The target is dynein light chain from Pentapetalae, possibly one domain of it: MLTVRILAADMPGFMQAHAFRCARTTLDSLEKFSSKHMAFNLKKEFDKGYGPAWHCIVGSSFGSFVTHSTGCFLYFSMDKLYILLFKTKVRSNAPH

The starting antibody Fv, numbered sequentially along each chain (H: marks heavy, L: light, and target residues have no prefix), is: VH: EVQLVESGGGLIQPGGSLRLSCAASGLTFSKNSMHWVRQAPGKGLEWVSVLYRRLKPDYADSVKGRFTISRNNSKNTLYLQMNSLRAEDTAIYYCARENPSYFISWGQGTLVTVSS VL: DIQMTQSPSSVSASVGDRVTITCRASQGILNYLAWYQQKPGKAPQLLIYAASTLQSGVPPRFSGSGSGTDFTLTITSLQPEDFASYYCQQGLDLTPITFGGGTKVEIK

The predicted pose of the binder on its target:
Amino acid sequence: MLTVRILAADMPGFMQAHAFRCARTTLDSLEKFSSKHMAFNLKKEFDKGYGPAWHCIVGSSFGSFVTHSTGCFLYFSMDKLYILLFKTKVRSNAPH
Amino acid sequence: EVQLVESGGGLIQPGGSLRLSCAASGLTFSKNSMHWVRQAPGKGLEWVSVLYRRLKPDYADSVKGRFTISRNNSKNTLYLQMNSLRAEDTAIYYCARENPSYFISWGQGTLVTVSS
Amino acid sequence: DIQMTQSPSSVSASVGDRVTITCRASQGILNYLAWYQQKPGKAPQLLIYAASTLQSGVPPRFSGSGSGTDFTLTITSLQPEDFASYYCQQGLDLTPITFGGGTKVEIK
């Protein structure tokens, strides 16, 4: 019985587990499901845990094509939800 | 205040079945992720199973296919159906409430002994 | 699976002693670590979560530290009621949730 199915990954196993944890706990905490709330929670947790900038898309049907930092890409399903999570570089505005 | 009370433990022969119950007060099971955690005599803690609010349940590899977690919302009761019991299933079984990632409420446990 | 290695397996100590228990994760778990206390014949009770945050009602002589893979529980002045077993638990990977092997704190 599969709760989570990995569709594509370039991400260490412990980070994948972290994403699954966050998605599961978000789904369990909501009185009414919100794909926007799930995307926000995943992005927020990953920015906090691994540094910015993370992006997350949650939906039942979408196409995607993204560029991501090495080791920072996960595309998975949870029940009927499809979740895309990836990191890109942050540029500083300060001269260096 | 949250109280969890397990029952249904006992002595059973290998290959037998038991159904454990966990009755709750101070919480609604359908709004919480609930777990079973066991402890063999003189040993450490081992996670057994989870019943999520909105996801299919999950199980430790050691019990997968033999144990089934479920609930009855009208009775506010969590269950663990244990089939094809083995000697290594001998343990105190606790039900526990997750506050995401951590177990903040525990029952006092029910002993299951599997021996010839 | 994330394996949790806890040491020592037991310690003999006197009232007033400082006791230190360590827990090491096989992979980085950020601060998703909990400590439980279990008195003989009783269920575990949550002591510390998020590596260093004391659960409500826990005396300040308990403290937790660490992040990543290496974590420590410290009791700064052991009391008679602290003679118990202690377990760490990682909360990053929830299937399966895994515990350390335990540390029994005994009276010397």

Every structure here, and every rise, fall or tie in affinity, is computed rather than measured.

## Valine at H:98

What does H:p.Glu98Val do in CDR-H3? Predicted affinity is much lower. The glutamate forms a salt bridge with the target's Arg24, which valine cannot replace, and the complex can no longer be modelled reliably. The starting design stays.

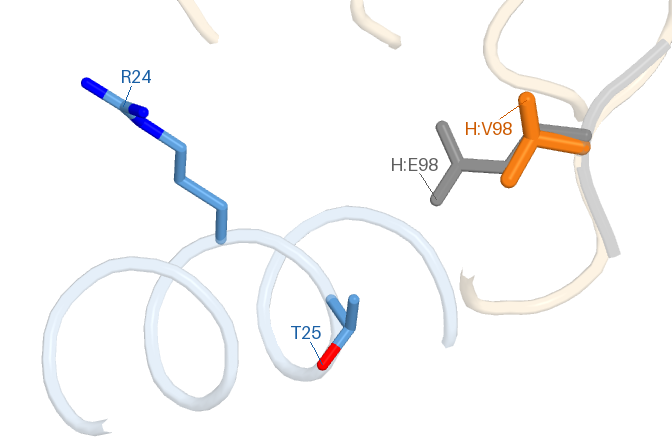
H:p.Glu98Val beside Arg24 and Thr25, with the old side chain gray, the new one orange and target residues blue. Here and below, any dashes link polar atoms that lie close in one sampled model; some don't hold up in repeat predictions, and the text doesn't count them.

## Valine at H:55

How does H:p.Leu55Val fare in CDR-H2? It lowers predicted affinity. Leucine rests against Arg24, Leu27 and Met78, whereas valine only grazes Leu27. It is probably too short for this largely nonpolar patch, so leucine remains.

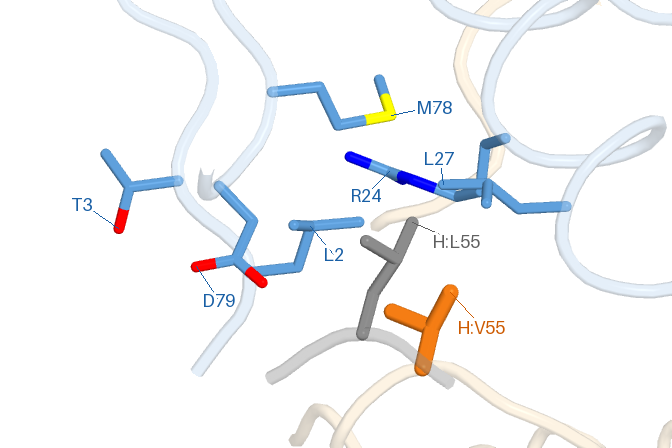
H:p.Leu55Val near Arg24, Leu27 and Met78.

## Asparagine at H:100

What comes of H:p.Pro100Asn in CDR-H3? Predicted affinity is higher, making this candidate the best design so far. Proline leans on Thr25, while asparagine hydrogen-bonds to Arg21 through both side chain and backbone. A polar partner plausibly suits that arginine, though CDR-H2 contacts also rearrange.

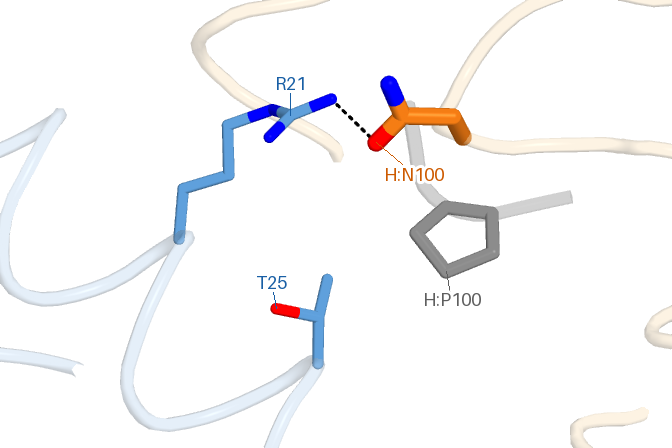
H:p.Pro100Asn with Arg21 and Thr25.

## Tyrosine at H:32, valine at L:93

What if H:p.Asn32Tyr in CDR-H1 joins L:p.Asp93Val in CDR-L3? The pair gives higher predicted affinity, and both mutations enter the best design so far.

Position H:32 has no stable target contact before or after, and L:93 goes from none to brushing Ala17. The binder shifts, gaining a hydrogen bond from H:Ser33 to Arg24 and another from H:Arg54 to the Leu27 backbone, while losing some contacts around Asp28. The new seating may explain the gain, but neither mutation can be credited alone.

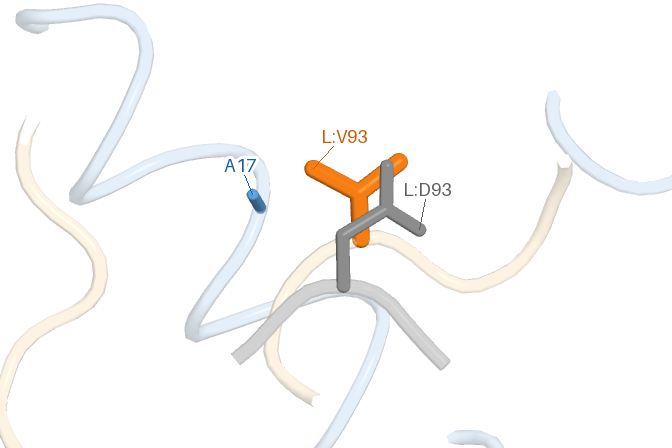
L:p.Asp93Val next to Ala17.

## Glutamate at H:54

How does CDR-H2 respond to H:p.Arg54Glu? Predicted affinity is far lower than for the best design so far. Arginine hydrogen-bonds to the backbone of Leu27, Leu30 and Glu31, where a target helix gives way to a loop. Glutamate cannot donate to backbone carbonyls and may be repelled by them. No dependable binding arrangement emerges.

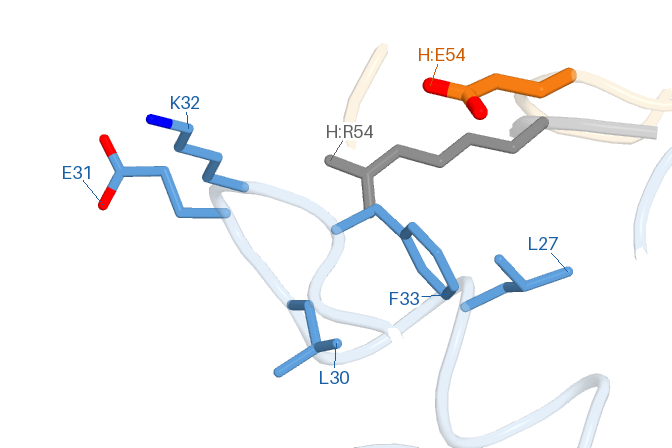
H:p.Arg54Glu laid onto the earlier pose, near Leu27, Leu30 and Glu31.

## Tryptophan at H:55, phenylalanine at L:30

What happens with H:p.Leu55Trp in CDR-H2 plus L:p.Leu30Phe in CDR-L1? This candidate has much lower predicted affinity. Tryptophan keeps Leu27 and Met78 but trades Thr3 and Arg24 for Leu2. Phenylalanine adds Tyr50 to the existing Phe14 and His18 contacts. Meanwhile, H:Ser33 loses Arg24, and L:Leu92 loses Phe14 and Ala17. The bulky rings may disturb their neighbours, though their effects cannot be separated.

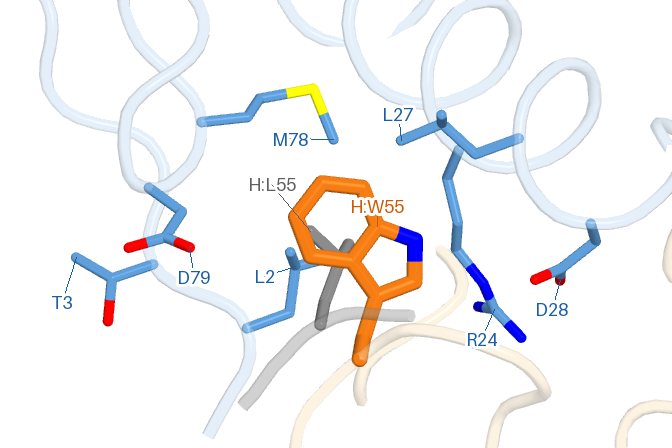
H:p.Leu55Trp among Leu2, Thr3, Arg24, Leu27 and Met78.

## Arginine at H:33

Does H:p.Ser33Arg in CDR-H1 make a difference? Predicted affinity is about the same. Serine's hydrogen bonds to Arg24 and Asp28 give way to packing and a salt bridge with Asp28, and the binder shifts. Gains and losses seem to cancel, and serine stays.

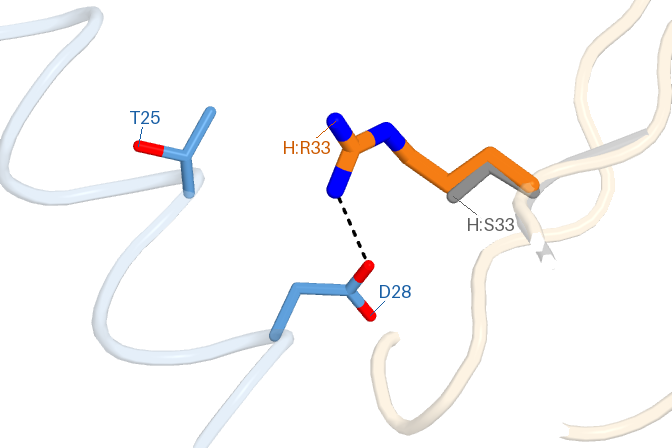
H:p.Ser33Arg near Thr25 and Asp28, with the old binder laid onto the new pose.

## Isoleucine at H:53, glutamine at L:92

Where do H:p.Arg53Ile in CDR-H2 and L:p.Leu92Gln in CDR-L3 lead? Together they give far lower predicted affinity. Isoleucine still touches Asp28 but lacks arginine's hydrogen bonds to the Asp28 and Leu30 backbone, and neighbouring H:Arg54 lets go of Leu30 and Glu31. Glutamine keeps His18 and bonds to Tyr50 and, through its backbone, Arg21, but gives up Phe14 and Ala17. Either mutation could be responsible.

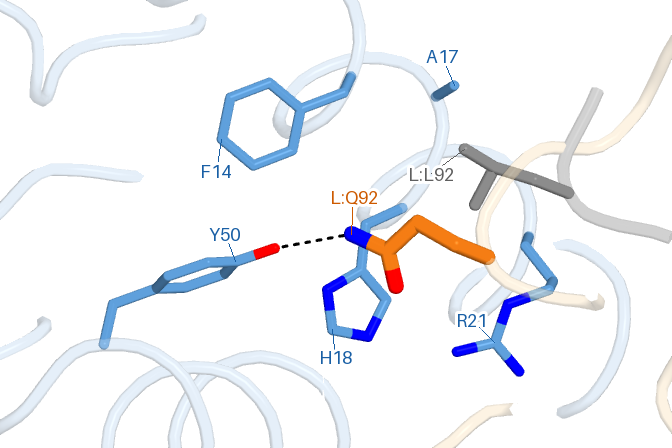
L:p.Leu92Gln with Phe14, Ala17, His18, Arg21 and Tyr50.

## Threonine at H:54, alanine at H:58

What about H:p.Arg54Thr with H:p.Asp58Ala, both in CDR-H2? Predicted affinity ends up much lower, and the binder's placement is uncertain. Threonine is probably too short for arginine's backbone hydrogen bonds, while the aspartate only skims Thr3 beforehand. That makes H:54 the likelier cause, though this candidate does not isolate it.

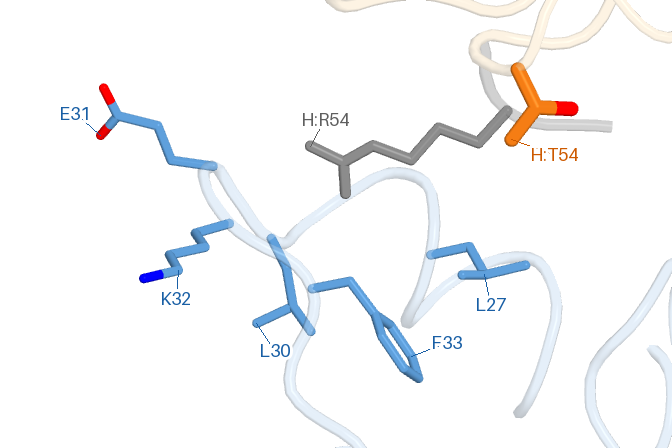
H:p.Arg54Thr laid onto the earlier pose, beside Leu27, Leu30 and Glu31.

## Phenylalanine at L:32

What is the effect of L:p.Tyr32Phe in CDR-L1? The result is lower predicted affinity. The ring still lies against His18 and Arg21, but the hydrogen bonds to His18 and Glu45 vanish. Tyrosine's hydroxyl evidently contributes.

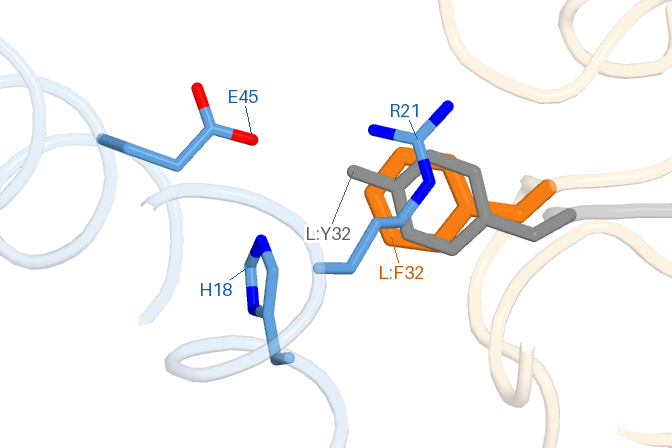
L:p.Tyr32Phe with His18, Arg21 and Glu45.

## Lysine at L:92

How does L:p.Leu92Lys play out in CDR-L3? Predicted affinity is far lower, with no trustworthy model of the complex. Leucine covers Phe14, Ala17 and His18. A positive charge probably fits poorly on this mostly nonpolar surface, especially near Arg21.

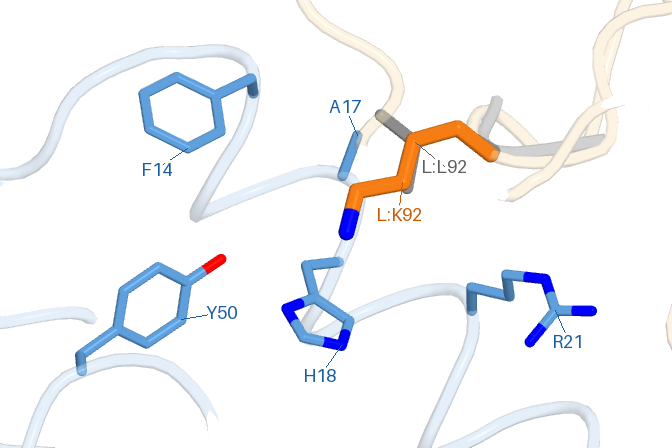
L:p.Leu92Lys laid onto the earlier pose, near Phe14, Ala17, His18 and Arg21.

## Glutamine at L:91

And L:p.Gly91Gln, also in CDR-L3? Here predicted affinity is lower. The backbone hydrogen bond to Arg21 survives, the new side chain adds no contact, and H:Lys56 loses touch with Met1. These contacts do not clearly explain the drop.

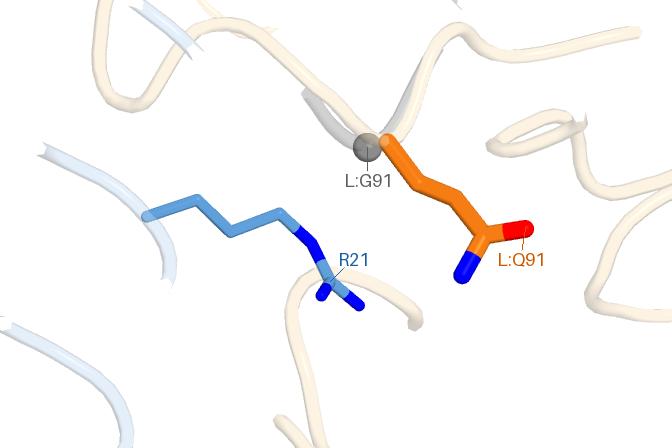
L:p.Gly91Gln beside Arg21.

## Glycine at L:32

What follows from L:p.Tyr32Gly in CDR-L1? Much lower predicted affinity, and no well-defined complex. Glycine removes both the hydroxyl that bonds to His18 and Glu45 and the ring that meets His18 and Arg21. Since phenylalanine costs less, the ring probably matters in its own right.

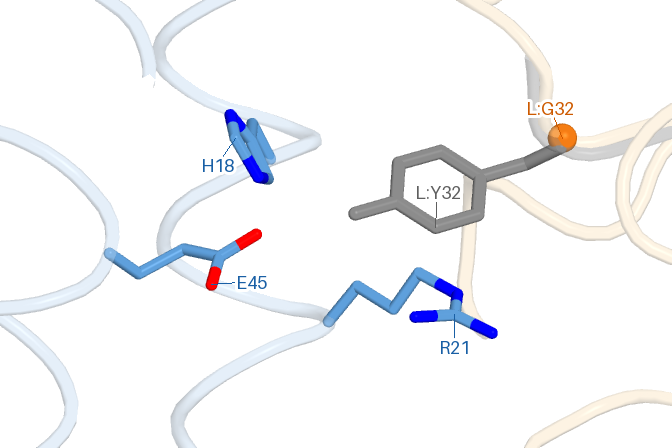
L:p.Tyr32Gly laid onto the earlier pose, with His18, Arg21 and Glu45.

## Tyrosine at H:54

What does H:p.Arg54Tyr bring to CDR-H2? Predicted affinity comes out lower. Tyrosine rests on Leu27 but makes none of arginine's backbone hydrogen bonds, and the H:Lys56 contact with Met1 disappears. Its packing may explain why it costs less than glutamate.

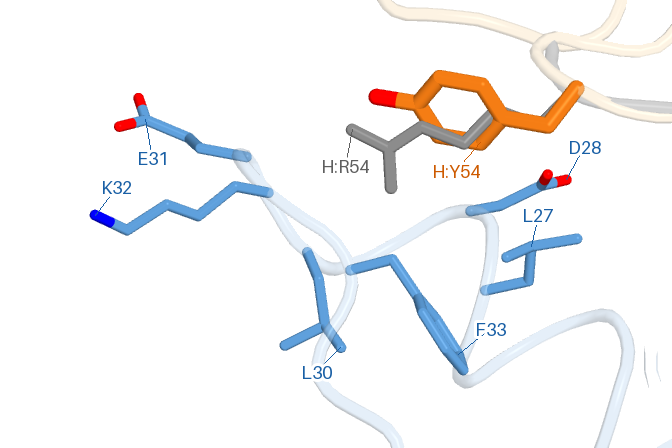
H:p.Arg54Tyr near Leu27, Leu30 and Glu31.

## Alanine at L:94

How does the design take L:p.Leu94Ala in CDR-L3? Its predicted affinity is lower. Leucine spans Phe20, Arg21 and Arg24, while alanine reaches only Arg24, and H:Ser33 loses its bond to that arginine. A methyl group seems too small to cover this stretch of helix.

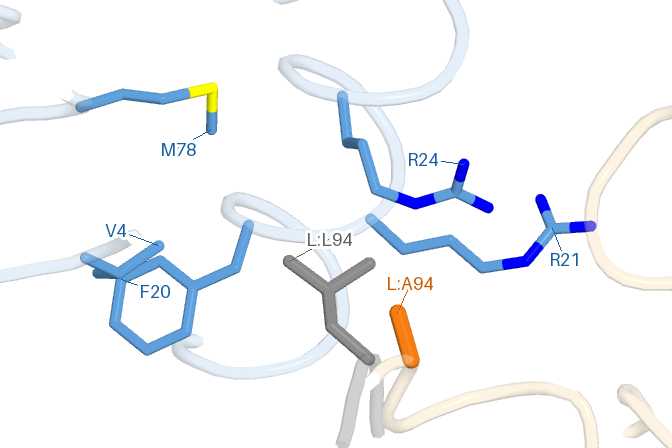
L:p.Leu94Ala with Phe20, Arg21 and Arg24.

## Alanine at H:101, isoleucine at L:94

What do H:p.Ser101Ala in CDR-H3 and L:p.Leu94Ile in CDR-L3 do together? They leave predicted affinity much lower. Serine's hydrogen bond to Arg24 becomes faint contact with Arg21 and Arg24. Isoleucine, branched closer to the backbone than leucine, keeps Arg24 but misses Phe20 and Arg21. H:Ser33 also loses Arg24, and L:Leu92 loses Phe14. Both mutations may contribute.

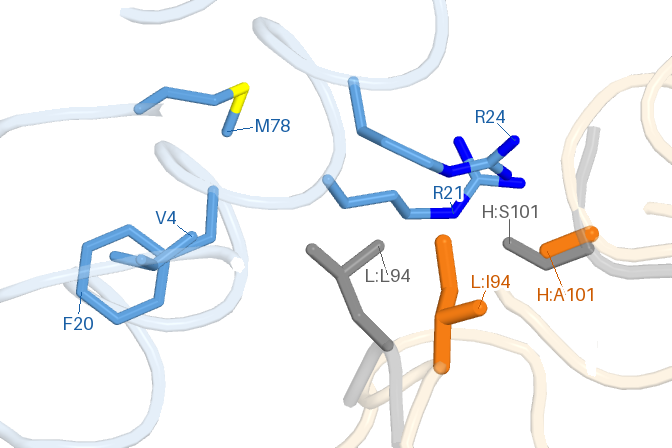
L:p.Leu94Ile and H:p.Ser101Ala, with Phe20, Arg21 and Arg24.

## What the target wants

The best design overall carries H:p.Pro100Asn, H:p.Asn32Tyr and L:p.Asp93Val. Its interface is confidently modelled, and its predicted affinity is much higher than the starting design's.

Its sequence is: VH: EVQLVESGGGLIQPGGSLRLSCAASGLTFSKYSMHWVRQAPGKGLEWVSVLYRRLKPDYADSVKGRFTISRNNSKNTLYLQMNSLRAEDTAIYYCARENNSYFISWGQGTLVTVSS VL: DIQMTQSPSSVSASVGDRVTITCRASQGILNYLAWYQQKPGKAPQLLIYAASTLQSGVPPRFSGSGSGTDFTLTITSLQPEDFASYYCQQGLVLTPITFGGGTKVEIK

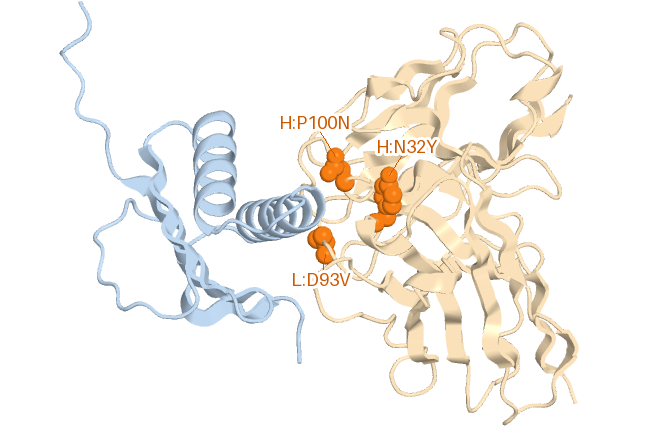
The final complex, with the target pale blue, the binder pale orange and side chains that differ from the start as orange spheres.

The predictions favor polar partners for the target's helical arginines. Arg24 pairs with acidic H:Glu98 and with H:Ser33 and H:Ser101, although H:33 also tolerates arginine. Arg21 bonds to the backbones of L:Gly91 and H:Asn100, where asparagine outperforms proline. At the helix end, the predictions favor long hydrogen-bond donors, H:Arg54 and probably H:Arg53, while L:32 does best with both the ring and the hydroxyl of tyrosine.

Leucine suits the nonpolar patches: H:55 against Leu27 and Met78, L:92 against Phe14 and Ala17, and L:94 against Phe20. The predictions argue against shortening H:55 or L:94, putting lysine at L:92 or glutamine at L:91, and giving up H:Glu98, H:Arg54 or L:Tyr32.